The target was a MerR family transcriptional regulator from a Calditrichota bacterium, possibly a single domain of it: MVETSSQSGGIQKPKKKLYYSLKQTAVMLEMTPDDIKRWETHFPEIKPVRNRADNRYYTEKDVFLLLFIKDLLNEQKLSFEDARIAIDKYREELVEKENLRLKQTLAEIRMEIDEMLTVLNEPL

The starting binder was a nanobody: EVQLQASGGGLVQPGGSLRLSCAASGIRFGINVMSWYRQAPGKQREVVATISPKGSTYYQDSVEGRFTISRDMAKNTVYLQMNSLKPEDTAVYFCNAIIIRRGLLTYWGQGTQVTVSS

This is the structural model for those sequences.
């Protein structure tokens, strides 16, 4: 399931969260649903949204992490412990990238505000 | 550069059929997940079907049994065969590619309009 940003007149919060069902995620990862559930036990950073019927919905971040774990375990042949270490480093890098993106956005907004203030403070 | 070119939309009567095509370029064979999404006016974009590099498929419940996603590996093209079309299938359809090798990179094609009306 995909959520996209919809624009109507005015300012709206970005609608950027994409949710994937367990069934779609399993197809994307080429894994069984049971293996994905097992990986949740080993990697508690994977926190799908659940309803009362135990239906799981994964964010884009969760899917990216699952794909990273698959590469670590299946292609790089890491143990769960070594994959644990790599996951921690990956999460630190994601936080740094998100902070940089936010900083860039705030800088752009500040430039727009400074431009408006310049016009308002113009001598008559 | 990754490019996705979707085509095959149009106007059909209820019960009709259409086949959408999405040709991908700049992507290596067998390393990408391909999907079709749709967006009706005033609605959120939703997944319709997904195909993995190994050919495993996923379908949204409302289209399963009516729509078939397939892939021609030689042409790196993904198809959506849409049978028994209903007015609720009216939407702009988008193809999507997810490339794993450099993190998770997501690419969207231009939409193609599908209109089902009598």
């Amino acid at each position: 399931m995909v959520e996209t940003s919809s624009q109507s007149g005015g300012i709206q919060k970005p609608k950027k969260k994409l949710y994937y069902s367990l069934k779609q995620t399993a197809v994307m990862l080429e894994m069984t649903p049971d293996d994905i559930k097992r990986w949740e036990t080993h990697f508690p950073e994977i926190k799908p949204v659940r309803n009362r019927a135990d239906n799981r919905y994964y964010t884009e971040k969760d899917v990216f992490l699952l794909l990273f774990i698959k590469d670590l375990l299946n292609e790089q042949k890491l143990s769960f412990e070594d994959a644990r270490i790599a996951i921690d480093k990956y999460r630190e890098e994601l936080v740094e990238k998100e902070n940089l993106r936010l900083k860039q956005t705030l800088a752009e907004i500040r430039m727009e505000i400074d431009e408006m203030l310049t016009v308002l403070n113009e001598p008559l | 550069e990754v490019q996705l070119q979707a085509s095959g939309g149009g106007l059909v009567q209820p019960g009709g059929s259409l086949r959408l095509s999405c040709a991908a370029s700049g992507i290596r064979f067998g390393i990408n997940v391909m999907s079709w999404y749709r967006q009706a006016p005033g609605k959120q974009r939703e997944v319709v079907a997904t195909i993995s590099p190994k050919g495993s498929t996923y379908y949204q419940d409302s289209v399963e049994g009516r729509f078939t996603i397939s892939r021609d590996m030689a042409k790196n093209t993904v198809y959506l065969q849409m049978n028994s079309l209903k007015p609720e299938d009216t939407a702009v359809y988008f193809c999507n590619a997810i490339i794993i090798r450099r993190g998770l990179l997501t690419y969207w094609g231009q939409g193609t309009q599908v209109t089902v009306s009598s």

Residues are numbered sequentially along each chain, without an antibody numbering scheme. Every structure and binding outcome here was computed, and nothing was measured.

The site included the target's helical residues K23, Q24, V27 and M28, the loop residue E30, and a greasy helical patch around F64, L67 and F68. At the start, the nanobody's CDR2 lay along K23, Q24, V27 and E30, its CDR1 touched M28, and its CDR3 met F64 and L67. Each variant was built on the baseline, meaning the best design up to that point.

We began with S35N in CDR1 and Y58R in CDR2, and predicted affinity fell sharply. The binder's S35 had only grazed the target's Q24, whereas Y58 had rested against K23, Q24 and V27. Arginine would bring positive charge near K23 in place of a broad ring. But the variant could not be placed with confidence, and neither mutation could be blamed alone.

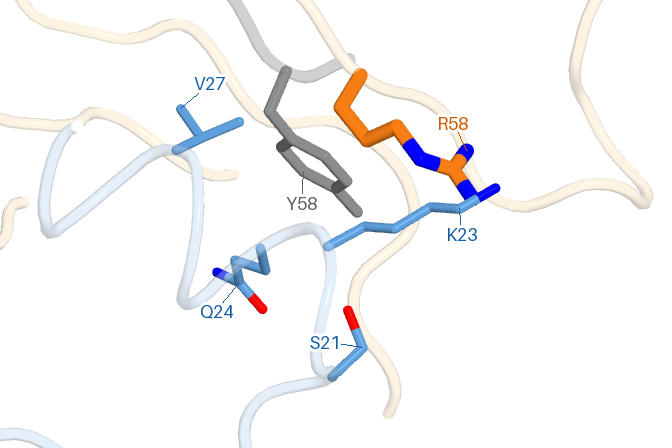
Y58R beside the target's K23, Q24 and V27, with the old side chain gray, the new one orange and target residues blue. Only one of the repeated predictions is pictured each time, with dashes for its possible hydrogen bonds; only those that persist from model to model count as bonds in the text.

Grafting T50F and S56Y onto the baseline's CDR2 greatly loosened its modelled grip. T50 had hydrogen-bonded to the target's Q24, while S56 had hardly reached V27. Phenylalanine cannot make that bond, and two new rings may have crowded the surface, though no reliable pose emerged to show it.

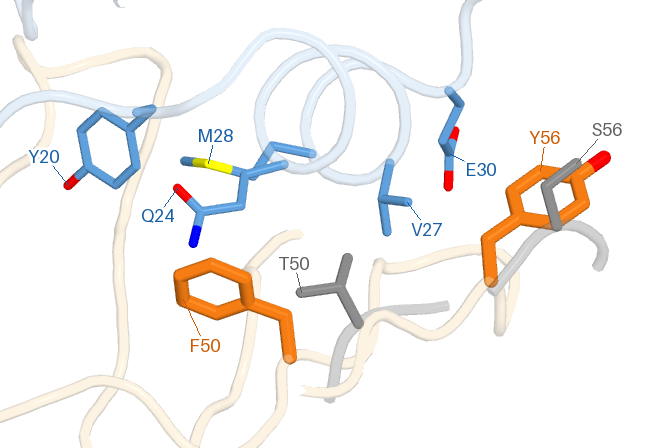
T50F and S56Y near the target's Q24, V27, M28 and E30.

Introduced alone, Y58H gave a badly compromised predicted affinity, with no trustworthy pose. Histidine is still aromatic, but smaller and more polar. The inference was that the target's K23, Q24 and V27 needed more of a covering surface than it could supply.

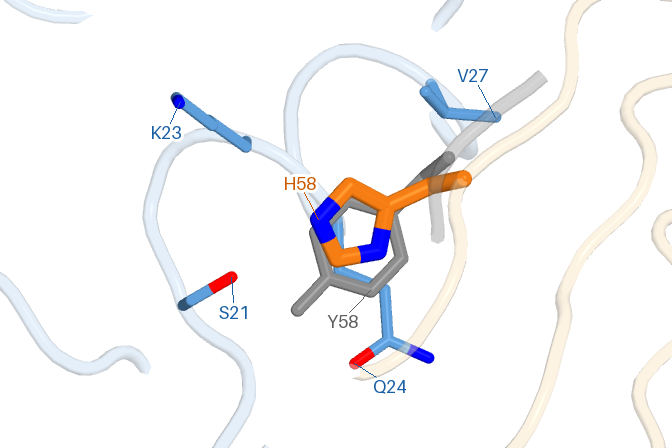
Y58H next to the target's K23, Q24 and V27.

S52R, in CDR2, likely disfavored complex formation, and strongly. The serine had nestled against the target's V27 and E30 and hydrogen-bonded to E30. An arginine near a glutamate sounds attractive, yet no convincing complex formed in the model. Perhaps the space suited only a short side chain.

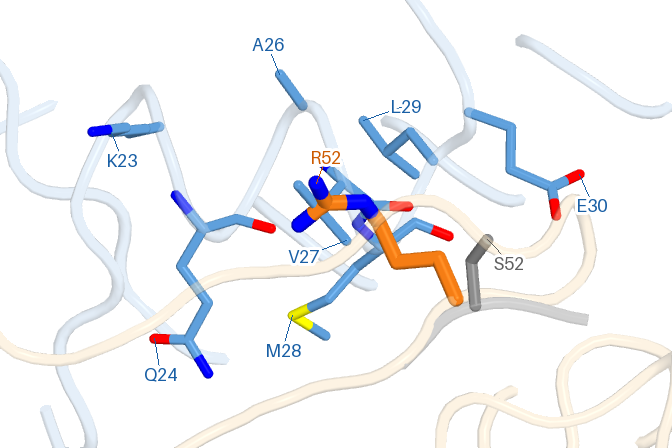
S52R laid onto the earlier pose, by the target's V27, M28 and E30.

With P53N and S56L in CDR2, the binder was predicted to be tighter than the baseline. Position 53 only brushed the target's E30 before and after. The new leucine, though, leaned on E30, where the serine had merely skimmed V27. A glutamate has a hydrocarbon stem that leucine can cover, which may have helped, but the pose also shifted and the mutations were not separated. This variant became the baseline.

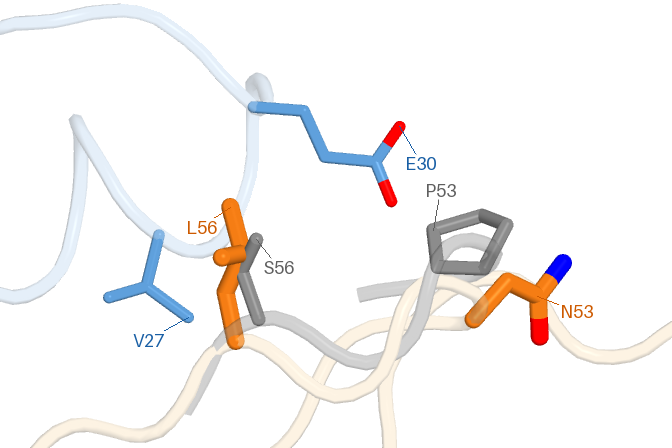
S56L and P53N with the target's V27 and E30.

Once N53Y and Y58E were added, binding was expected to decrease. Tyrosine at 53 still scarcely met the target's E30. E58 kept contact with K23 and V27 but left Q24. In the shifted pose, the binder's T50 and L56 reached V27, and Y59 made a backbone hydrogen bond to K23. Against that, T50 lost its bond to Q24, S52 its packing on E30, and K54 its backbone bond to E30. It seemed a poor exchange, and the baseline stood.

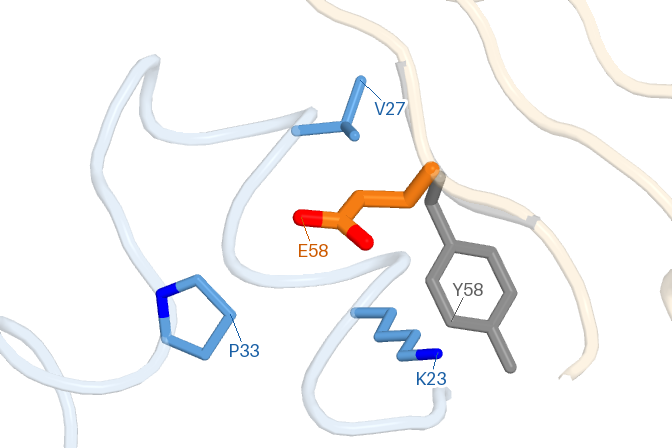
Y58E near the target's K23 and V27, with the old binder laid onto the new pose.

The binder was next modified through S52L and Y58T, and its computed affinity dropped steeply. Leucine removed the hydroxyl that had bonded to the target's E30, and threonine removed the ring over K23, Q24 and V27. Either could explain the lack of a dependable pose.

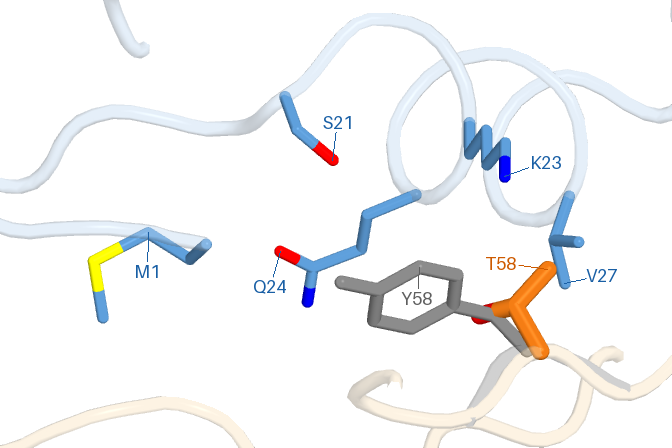
Y58T laid onto the earlier pose, beside the target's K23, Q24 and V27.

Putting K54Y and L56F into CDR2 left the predicted grip far looser. In this baseline, K54 lay against the target's E30 with both a backbone hydrogen bond and a salt bridge, and L56 touched the same glutamate. Lost charge or added bulk might have been responsible, but the model settled on no clear arrangement.

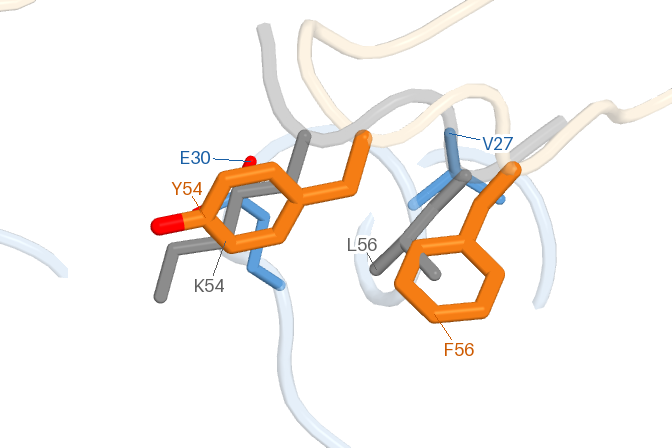
K54Y and L56F near the target's V27 and E30.

T50V with L56I gave a severely reduced predicted affinity, and again no credible pose. These look like gentle mutations. Valine, however, keeps threonine's shape while losing the hydroxyl that bonded to the target's Q24. Isoleucine branches closer to the backbone than leucine and might fit differently against E30. The pair could not tell us which mattered.

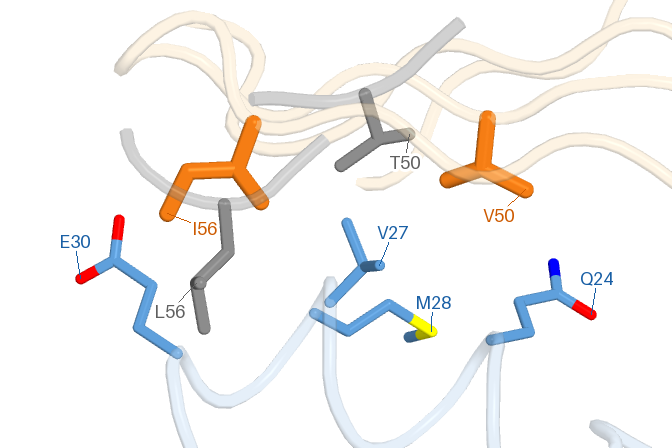
T50V and L56I by the target's Q24, V27 and E30.

V33I in CDR1, N53P in CDR2 and L104V in CDR3 together likely favored complex formation. The longer I33 kept its contact with the target's M28 and also reached L67. L104, which by then rested on V63, gave way to a valine against F64, L67 and F68. The pose shifted, and the binder's I98 came onto F64, while the restored proline remained marginal to E30. Better coverage of the hydrophobic patch was a plausible explanation, with no single mutation taking the credit. All three were carried forward.

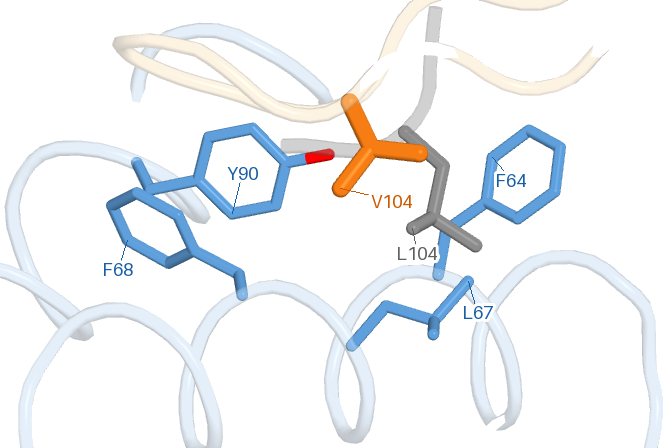
L104V among the target's F64, L67 and F68, with the old binder laid onto the new pose.

With S52E in CDR2 and G103R in CDR3, the binder was predicted to be much looser than this new baseline, and its position was unresolved. Glutamate replaced a hydrogen-bond donor to the target's E30 with a like charge. Arginine added bulk where glycine had just skirted F68 and Y90. Both were reasonable suspects.

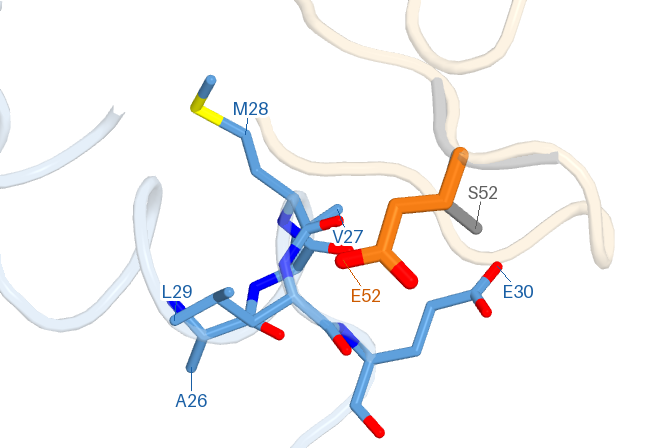
S52E laid onto the earlier pose, near the target's V27 and E30.

When I98T was made in CDR3, binding was expected to weaken. Isoleucine had pressed on the target's F64, whereas the smaller, polar threonine only glanced off M28. As the pose moved, the binder's K54 regained a salt bridge to E30 and V104 met E60, but I33 left L67, Y37 left L18 and I100 left D71. I98 apparently helped seat the wider interface.

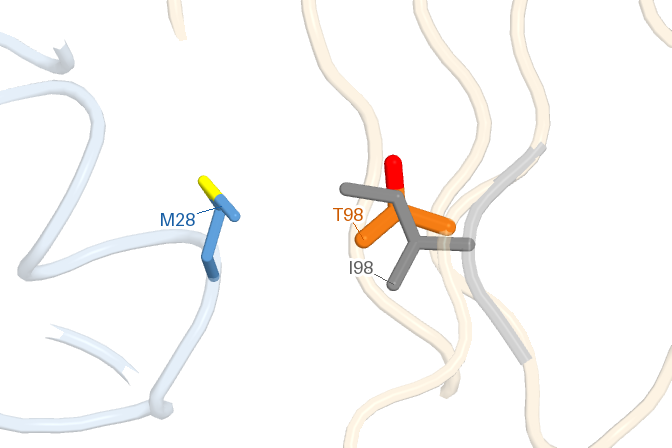
I98T near the target's M28, with the old binder laid onto the new pose.

Through I33W, the binder's modelled affinity fell a long way. The tryptophan still touched the target's M28 and L67, and even added a hydrogen bond to the M28 backbone. Yet the pose shifted, and although the binder's Q44 reached K16, S52 lost V27 and V104 lost L67. The large ring may have made its own contacts at the expense of the overall fit.

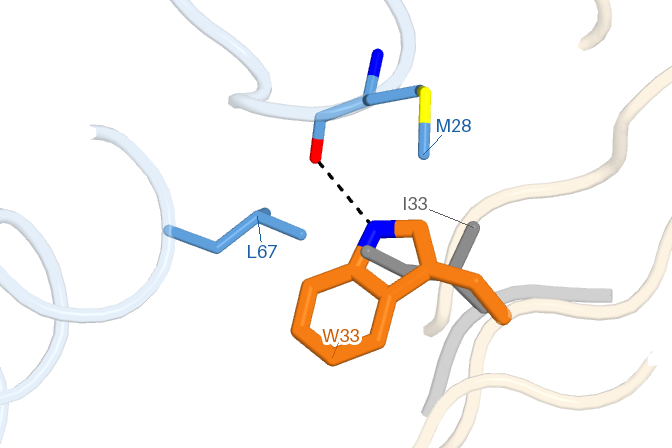
I33W against the target's M28 and L67.

Grafting T106N onto CDR3 improved the predicted grip. Threonine and asparagine both lay against the target's F64, and the framework's Q44 gained contact with K16. That contact had also appeared with I33W, so the contacts did not really explain the gain. N106 joined the baseline.

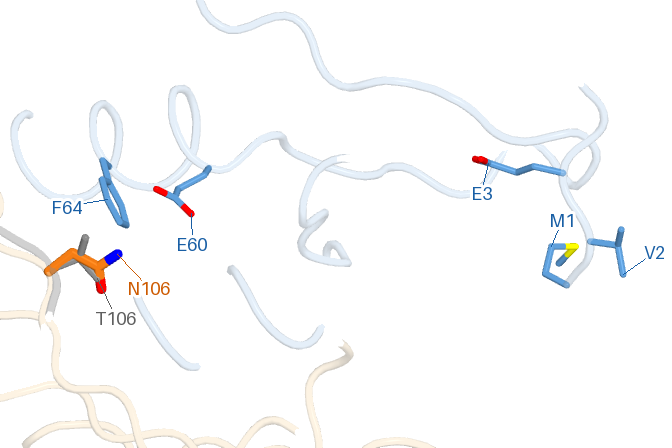
T106N near the target's E60 and F64.

Introduced together, T50N in CDR2 and I100W in CDR3 gave a much poorer predicted affinity. N50 kept the hydrogen bond to the target's Q24 and added packing on Q24 and M28. W100 touched L67 and D71, just as isoleucine had. The only contact lost was between the binder's S52 and V27. The larger side chains may have strained the fit, but the contacts said little about so large a drop.

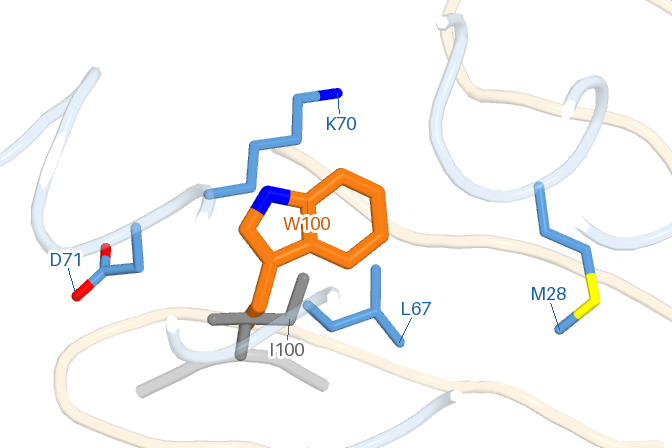
I100W beside the target's L67 and D71.

The best design was therefore the T106N variant, which differed from the start by V33I, S56L, L104V and T106N. Its interface was modelled with confidence, and it was predicted to bind far better than the starting nanobody.

Its sequence was: EVQLQASGGGLVQPGGSLRLSCAASGIRFGINIMSWYRQAPGKQREVVATISPKGLTYYQDSVEGRFTISRDMAKNTVYLQMNSLKPEDTAVYFCNAIIIRRGVLNYWGQGTQVTVSS

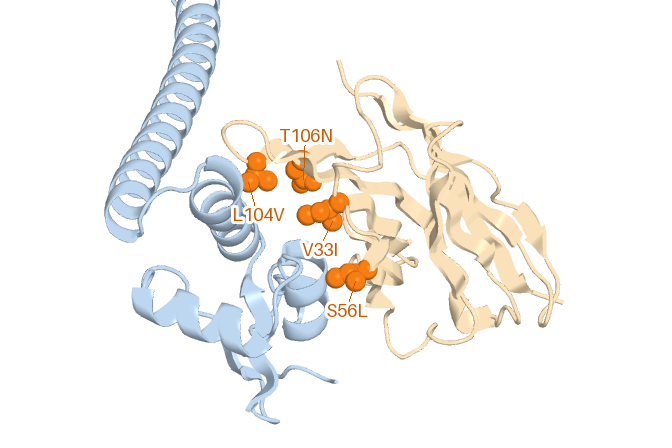
The whole final complex, with the target pale blue, the binder pale orange and side chains that differ from the start as orange spheres.

So what did this target want? Along its K23 to E30 stretch, the predictions favored a closely fitted CDR2: a small hydroxyl-bearing T50 for Q24, a short hydrogen-bonding S52 for E30, K54 and L56 against that same glutamate, and a full tyrosine ring at 58 across K23, Q24 and V27. The evidence was most direct at 52 and 58, which were each mutated alone. Position 53 contributed little contact.

Over the target's M28, F64, L67 and F68, the predictions favored modest aliphatic side chains, namely the binder's I33, I98, I100 and V104, with asparagine preferred to threonine at 106. The framework completed the interface, with Y37 hydrogen-bonding to Q24, V47 against Q24, Q44 against K16, and Y37, R45 and W108 around L18.

The predictions argued against a long side chain at 52, replacing the tyrosine at 58, a smaller polar residue at 98, and tryptophan at 33. Every variant that introduced an aromatic ring fared worse, though most carried a second mutation. On the whole, the models favored small adjustments in packing that left the hydrogen bonds to Q24 and E30 intact.